Reading a binding site on a carrier domain: a worked series of antibody edits

The target is a carrier domain-containing protein from Candidatus Marinimicrobia. The site poses a mixed chemical problem. Its helices offer greasy and aromatic side chains, among them target L37, F42, Y44, Y100 and F105, while acids such as target D13, D33, D35 and E103 sit close by. A binder has to cover the first group without leaving the second unanswered. The binder is an antibody Fv with a heavy chain (HC) and a light chain (LC), each numbered sequentially from its first residue. No protein described here was made or tested; structures and binding effects alike are computed predictions.

Target sequence: MNVLEFIQNMLNDIFPEGEYDGSATFQDLIDGDIDELTLTHFLYAIELEYKVNLPETLTDNPDMVLNDFAKEVEKLSPSDDPMFRYNLLKTVSDEIAACYFDEDFTEE

Starting design: VH: EVQLVESGGGLVQPKGSLKLSCATSGFFFIMYAMHWVRQAPGKDLEWVARIADDFFGYATYYAASVKDRITISRDDSQSMLYLEMNSLRSEDTAMYYCVREHLIKGKRWLDFWGQGTTLTVSS VL: EIQMTQTTSSLSASLGDRVTISCRASQDISNYLNWYQQQPDGAVKLLIYYASNLHSGVPSRFSGSGSGTDYSLTITNLEQEDIATYFCQQSRRMPWTFGGGTKLEIK

Structure prediction before any mutation:
Amino acid sequence: MNVLEFIQNMLNDIFPEGEYDGSATFQDLIDGDIDELTLTHFLYAIELEYKVNLPETLTDNPDMVLNDFAKEVEKLSPSDDPMFRYNLLKTVSDEIAACYFDEDFTEE
Amino acid sequence: EVQLVESGGGLVQPKGSLKLSCATSGFFFIMYAMHWVRQAPGKDLEWVARIADDFFGYATYYAASVKDRITISRDDSQSMLYLEMNSLRSEDTAMYYCVREHLIKGKRWLDFWGQGTTLTVSS
Amino acid sequence: EIQMTQTTSSLSASLGDRVTISCRASQDISNYLNWYQQQPDGAVKLLIYYASNLHSGVPSRFSGSGSGTDYSLTITNLEQEDIATYFCQQSRRMPWTFGGGTKLEIK
């Protein structure tokens, strides 16, 4: 299964009624069925699956096309630097979690 | 297809311990928070515990009735959810369900439930 | 914690009937209300989420309504397979809590 197929399968698992071809951009996903939290969660899952650290040039680009994203992931060298991923994830997760929970419910 | 299969229930003596398991398949387990929900014979459904995925730091939350006596945990490499229970009491006798949580745009619901496993604490 | 009340514990109806099951929260839950069906064998499945959204694969004869503290599940054109216990559940605030259930029987 190539990287694009893996990405499409994961998006279809989360959103079974959605359609995600390789020409969609990250902004198309956000404008559609996927909120910002889910997109970030999906990007983290890619890091875990392929053991890579995604640079901000790939993740902070709303015009990034899924097919091009998959090709860039294939070029990355696997990493096992858990400190870097941990720090980035913690920062993003705290900010995003605060945006999506009611005043009395938080994940910790 | 999504599958959640609980196991590890049985007959246990008071003050005993038991570990329940839930084998999951058919979905990307790492993307979901997971729950345990129980139902004592003839009683209401009672939420027991929740564990987030890695993205949310594996954060855990427990019902007050079971706090300090149970531990929820998960193994993402094997797609397994666990509930370790200690100091068992007769009121812990129930059917225990493994349950998946879906989160979309700040809304959460329990979309898939296992068939359940029965724990009986002898009196 | 938020108490969920289903005042009707048992309901009898005929095939083809329309029934409404009520659920009340002890405080405003802002549509964070889900409905579940429990079969006699204990199997549970989601019917309605966020007060009124039909879960995938659930027949369109099921619908949810309400706001604030008062919510309802409506089943039209009752069928034999609808014999079950129906639970509401709030997801506004932890701990998540369930109603006491309404057992539906076909007479």

Each variant below is compared with the parent sequence, meaning the best design so far. The starting design is the first parent.

1. In the first heavy-chain loop, CDR-H1, what does HC Y32R do, trading a neutral aromatic ring for a positive charge? Prediction: the variant ranks higher and becomes the parent sequence. HC Y32 makes only slight contact with target D13 and I14. HC R32 forms a salt bridge with target D13, and its side chain also hydrogen-bonds to that residue's backbone. A likely reason is charge: arginine is positive and aspartate negative.

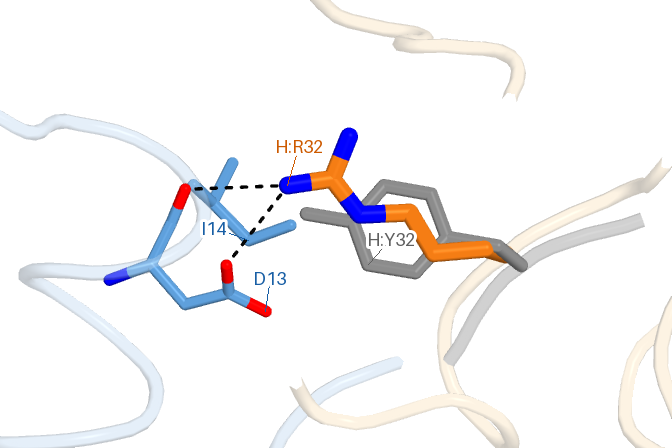
Close-up of HC Y32R near target D13 and I14, with the old side chain in gray, the new one in orange and the target's residues in blue. In every panel, a dashed line is a polar contact in that particular model; the text goes by what most predictions agree on, which may be fewer bonds.

2. What follows from HC A59L/H102K, which enlarges a small CDR-H2 residue and puts a lysine in CDR-H3? Prediction: the pair is expected to hurt badly, and the parent sequence stays. Yet the contacts look sound. HC L59 gains packing on target F101, where HC A59 has no steady contact. HC K102 still packs on target I14, as HC H102 does, and adds a side-chain hydrogen bond to its backbone. The listed contacts do not explain the drop, and nothing here separates the two edits.

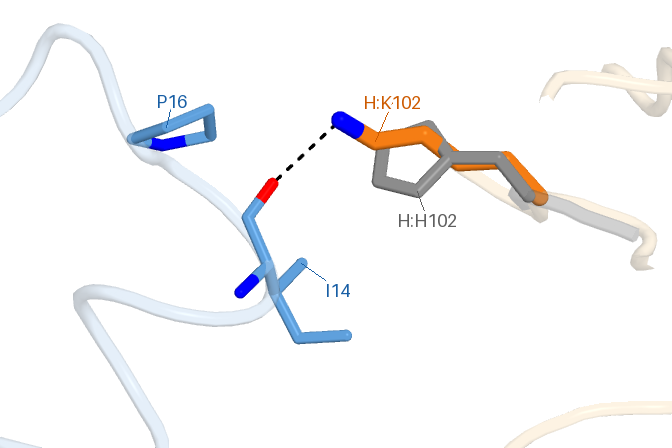
Close-up of HC H102K, with target I14 and P16 drawn.

3. Can polar side chains replace greasy ones at two places, as in HC M31Q/F56H, in CDR-H1 and CDR-H2? Prediction: this variant ranks far lower, so the parent sequence is kept. In the parent, HC M31 lies against target H41 and F42, and HC F56 against target Y100. The model gives no reliable placement for the variant, so its new contacts cannot be read. One plausible inference is that the more polar glutamine and histidine suit these largely greasy surroundings less well, though the blame cannot be divided between them.

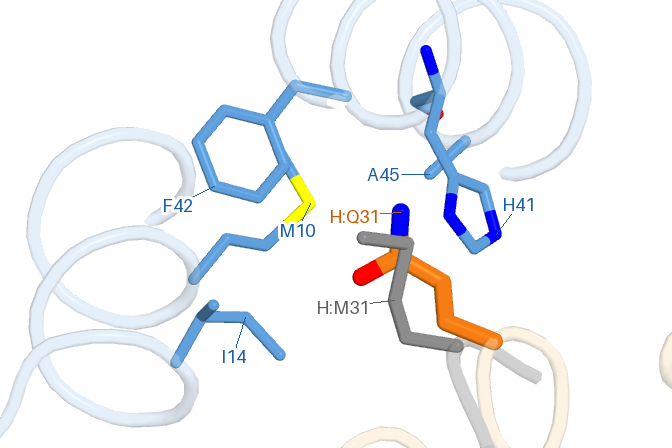
Close-up of HC M31Q, laid onto the earlier design's pose, with target M10, I14, H41, F42 and A45 drawn.

4. How much does one charge matter in CDR-H2, when HC D53N swaps an acid for its neutral amide of similar size? Prediction: a great deal, since the modelled interaction gets much weaker; the parent sequence is unchanged. HC D53 hydrogen-bonds to target H41, whereas HC N53 only grazes it. Some new packing appears nearby, including HC F55 on target V92, but it does not rescue the ranking. The negative charge of aspartate probably helps it hold the histidine.

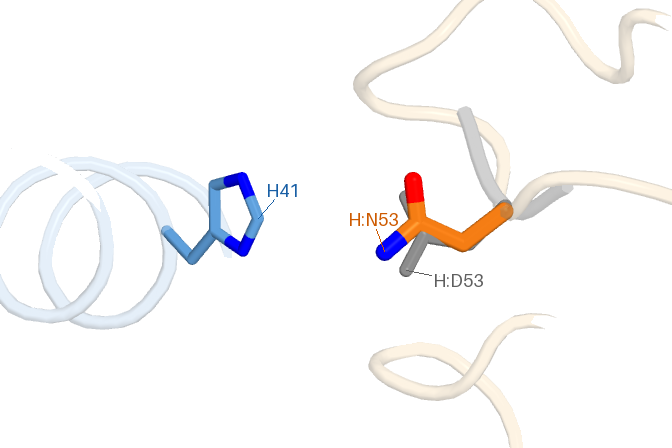
Close-up of HC D53N beside target H41.

5. What does HC F56Y/R100G do, adding a hydroxyl in CDR-H2 and removing a charged side chain from CDR-H3? Prediction: the variant ranks lower, and the parent sequence carries on. HC Y56 still packs on target Y100, just as HC F56 does. HC R100 touches target D13 lightly, and HC G100 has no steady contact with the target. Loss of a positive charge near an acid may contribute, but the edits came together and neither can be singled out.

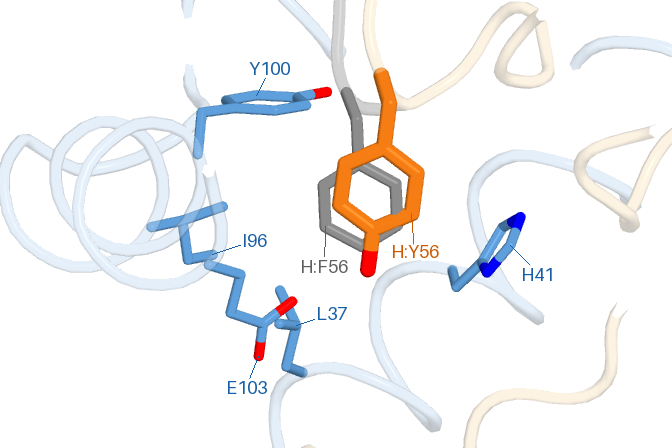
Close-up of HC F56Y, with target L37, H41, I96, Y100 and E103 drawn.

6. Is greasiness enough without the original bulk, as in HC F55I/L103V, in CDR-H2 and CDR-H3? Prediction: the variant falls far down the ranking and is not carried forward. HC F55 packs on target L37, T40, H41 and Y44, while HC L103 packs on target Y100. No trustworthy pose emerges for the replacements. Both new side chains are smaller, and isoleucine also lacks the aromatic ring, so poorer filling of the surface is a reasonable inference for the pair.

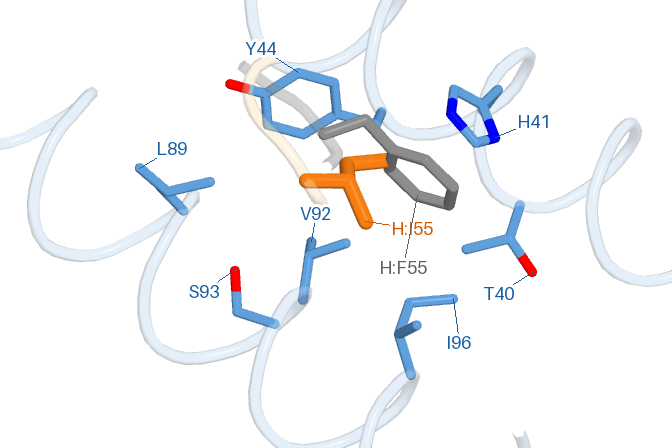
Close-up of HC F55I, with target T40, H41, Y44, L89, V92, S93 and I96 drawn.

7. What if HC R100P alone is made in CDR-H3, exchanging a long charged side chain for a rigid, uncharged one? Prediction: the edit is expected to hurt, so the parent sequence stands. The light contact between HC R100 and target D13 disappears with HC P100. The hydrogen bond from the HC R32 side chain to the backbone of target D13 goes too. Less positive charge beside this acid is the likely reason, and here a single edit is enough to lower the ranking.

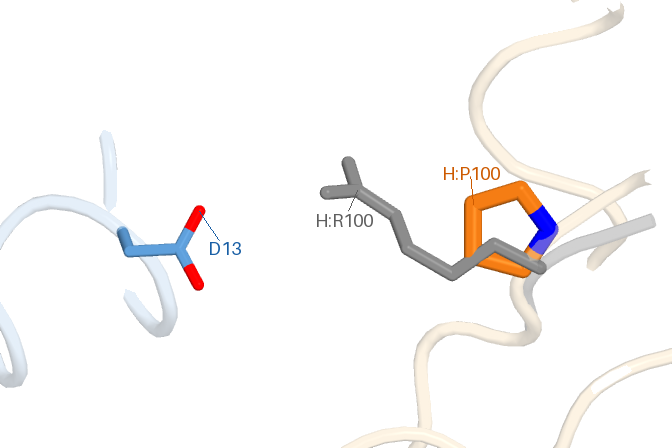
Close-up of HC R100P near target D13.

8. In CDR-H3, what does HC K105E do by reversing a charge? Prediction: the modelled interaction becomes much weaker, and the parent sequence remains in place. HC K105 packs on target D33 and D35, but HC E105 has only marginal contact with them. Like charges repel, so a glutamate facing two aspartates is probably unfavorable. A new salt bridge between HC D54 and target R85 does not make up for it.

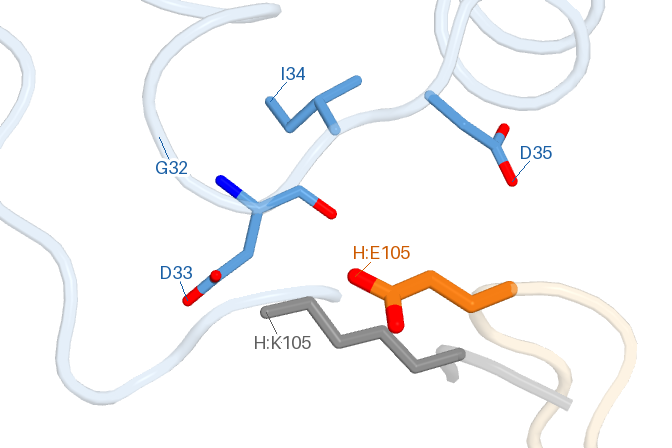
Close-up of HC K105E, with target G32, D33, I34 and D35 drawn.

9. Does CDR-H2 accept HC R50K/F55R, which keeps a positive charge at one position and introduces one at the other? Prediction: no, the variant ranks far lower and is dropped. In the parent, HC R50 packs on target F105, and HC F55 covers target L37, T40, H41 and Y44. The variant's pose is too uncertain to show what replaces these contacts. Putting a charged side chain where a greasy ring sat is a likely problem, but HC R50K cannot be cleared of blame.

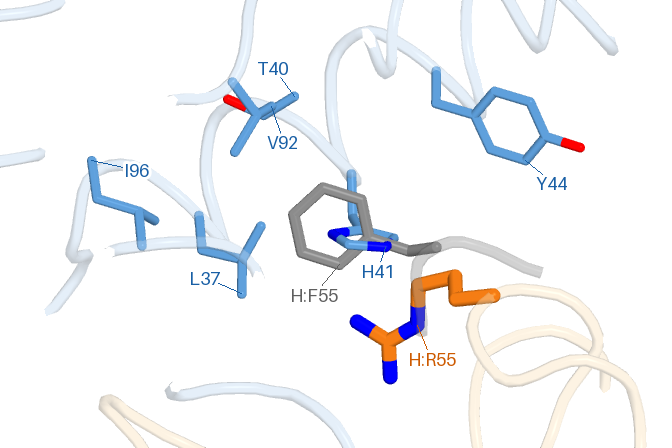
Close-up of HC F55R, with target L37, T40, H41, Y44, V92 and I96 drawn.

10. What is the effect of HC G106S, a small polar addition in CDR-H3? Prediction: there is little to choose between variant and parent, and the parent sequence is retained. HC G106 lies at the edge of target D35 and Y100, and HC S106 keeps only the slight contact with target D35. With so little contact before or after, a small effect is unsurprising. The HC D54 salt bridge with target R85 also appears, without a clear gain in ranking.

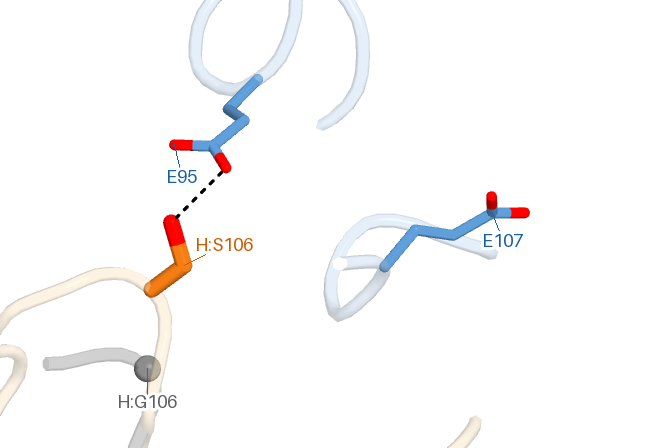
Close-up of HC G106S, with target E95 and E107 drawn.

11. What becomes of HC F28L/K105I, which removes a ring from CDR-H1 and a charge from CDR-H3? Prediction: binding is expected to suffer heavily, leaving the parent sequence as it was. HC F28 packs on target F6, N9, M10 and D13, and its backbone hydrogen-bonds to target D13. HC K105 packs on target D33 and D35. The variant has no dependable pose to compare. Losing a positive charge beside two acids may matter, as may losing the ring; the pair does not say which counts more.

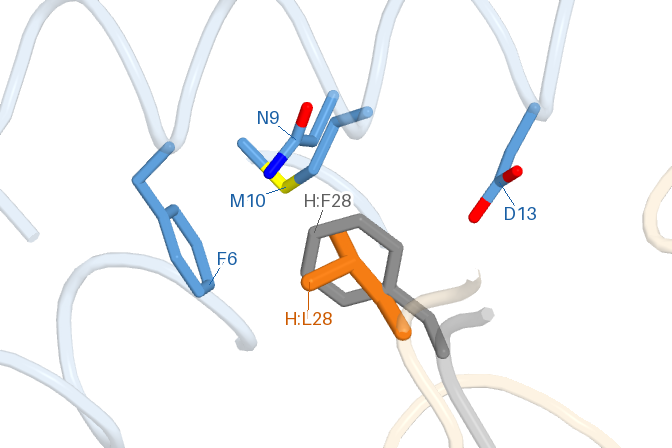
Close-up of HC F28L, with target F6, N9, M10 and D13 drawn.

12. On the light chain, does LC R93E in CDR-L3 carry the penalty one might expect from placing an acid near acids? Prediction: hardly any change, and the parent sequence is kept. LC R93 has only a slight contact with target E103 in the parent, and LC E93 sits near the like-charged target D104. The contacts do not fully explain this tolerance, though the parent had little to lose here.

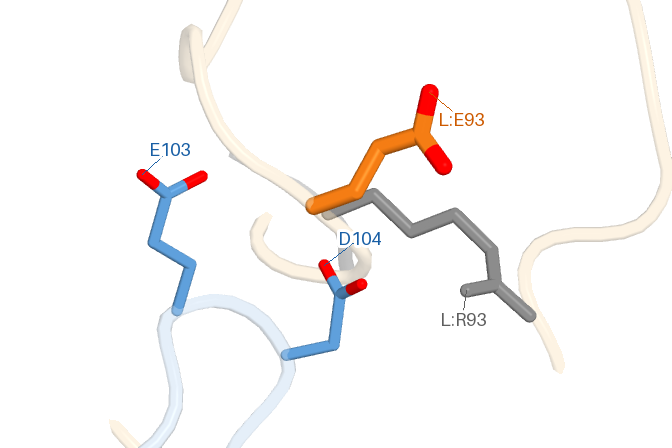
Close-up of LC R93E beside target E103 and D104.

13. What does HC F55G show when the CDR-H2 side chain is removed with no other edit? Prediction: the variant ranks far lower, and the parent sequence holds. HC F55 packs on target L37, T40, H41 and Y44, and glycine has no side chain with which to replace that packing. The model does not settle on a believable pose for the variant. Loss of the greasy ring is the natural inference, this time without a second edit to confuse matters.

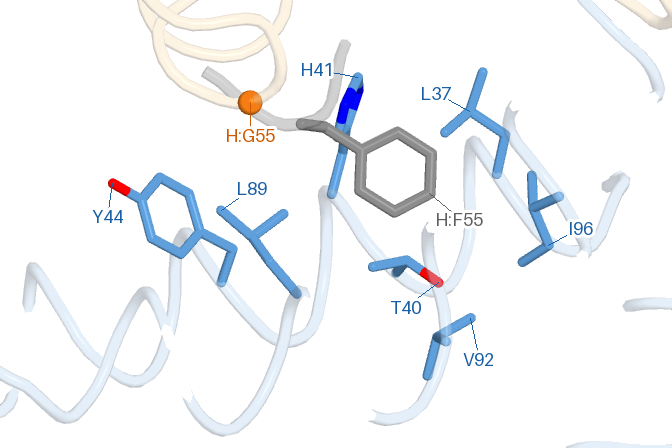
Close-up of HC F55G, with target L37, T40, H41, Y44, L89, V92 and I96 drawn.

14. What does HC M31L/L103Y do, exchanging one greasy side chain for another in CDR-H1 and adding an aromatic hydroxyl in CDR-H3? Prediction: the pair is expected to help, and it becomes the parent sequence. HC L31 keeps the packing of HC M31 on target H41 and F42 and adds target M10. HC L103 packs on target Y100, whereas HC Y103 packs on target D35 and L37 and hydrogen-bonds to target D35. Tyrosine can offer both a ring and a polar group, which may suit this mixed spot, but the credit belongs to the pair.

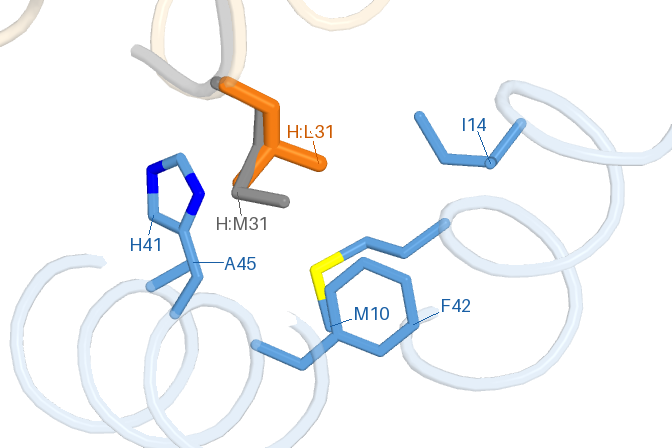
Close-up of HC M31L, with target M10, I14, H41, F42 and A45 drawn.

15. Would a smaller greasy side chain serve in CDR-H2, as in HC F55V? Prediction: far from it, as the modelled interaction gets much weaker and the parent sequence stays. HC F55 now reaches target L37, T40, H41, Y44 and V92, but HC V55 packs only on target H41 and Y44. Valine is greasy but smaller and not aromatic, so it probably covers too little of the surface. The HC D54 salt bridge with target R85 returns without offsetting the loss.

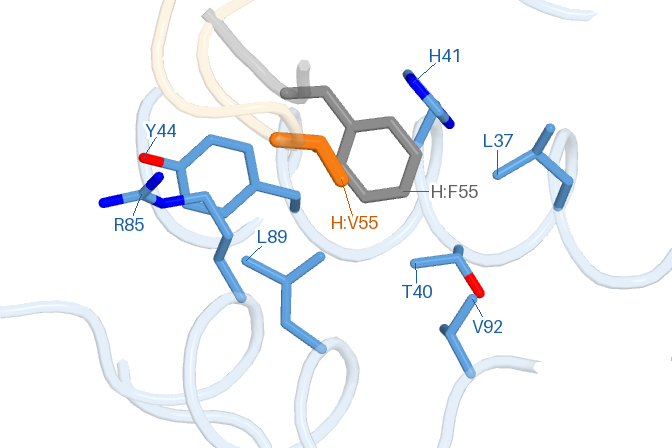
Close-up of HC F55V, with target L37, T40, H41, Y44, R85, L89 and V92 drawn.

16. What happens with HC R50I/I104Y, which makes a CDR-H2 position greasy and a CDR-H3 position aromatic? Prediction: the variant ranks higher and replaces the parent sequence. HC R50 packs on target F105, while HC I50 packs on target F101. HC I104 packs on target F15, and HC Y104 keeps that contact and adds target D33. Elsewhere, HC E101 gains a hydrogen bond to target Y100. The larger aromatic side chain may help by covering more surface, though the two edits cannot be ranked against each other.

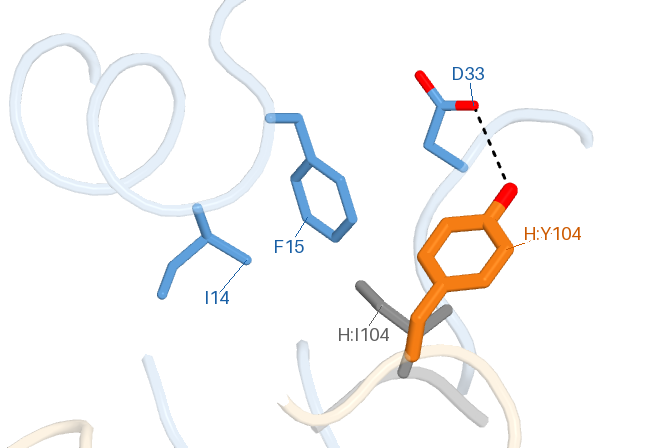
Close-up of HC I104Y, with target I14, F15 and D33 drawn.

That last variant is the best design overall, and it is predicted to rank far above the starting design. It carries HC M31L/Y32R/R50I/L103Y/I104Y.

Final design: VH: EVQLVESGGGLVQPKGSLKLSCATSGFFFILRAMHWVRQAPGKDLEWVAIIADDFFGYATYYAASVKDRITISRDDSQSMLYLEMNSLRSEDTAMYYCVREHYYKGKRWLDFWGQGTTLTVSS VL: EIQMTQTTSSLSASLGDRVTISCRASQDISNYLNWYQQQPDGAVKLLIYYASNLHSGVPSRFSGSGSGTDYSLTITNLEQEDIATYFCQQSRRMPWTFGGGTKLEIK

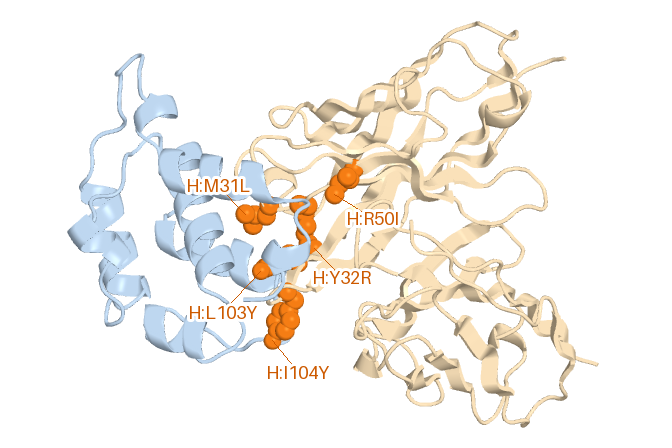
The whole final complex, with the target in pale blue, the binder in pale orange and the side chains that differ from the start as orange spheres.

What does this target want from a binder? The predictions favor a heavy chain that does most of the work. The clearest demand is phenylalanine at HC 55, against target L37, T40, H41 and Y44: glycine and valine each rank far lower alone, and isoleucine and arginine do so in pairs. Aspartate at HC 53 is favored for target H41, since even its neutral amide costs a great deal.

Positive charge is favored near the acids: arginine at HC 32 and HC 100 by target D13, and lysine at HC 105 by target D33 and D35. Glutamate at HC 105 is the clearest thing to avoid. The rule is not universal, because LC 93 tolerates an acid.

Other lessons are less certain because edits came together. Leucine at HC 31, tyrosine at HC 103 and HC 104, and isoleucine at HC 50 all appear in higher-ranking pairs. Phenylalanine at HC 28 and HC 56 looks worth keeping, but no edit tests either alone. HC 106 accepts a small change, and the poor result for HC A59L/H102K remains unexplained, a reminder that added contacts do not guarantee a better prediction.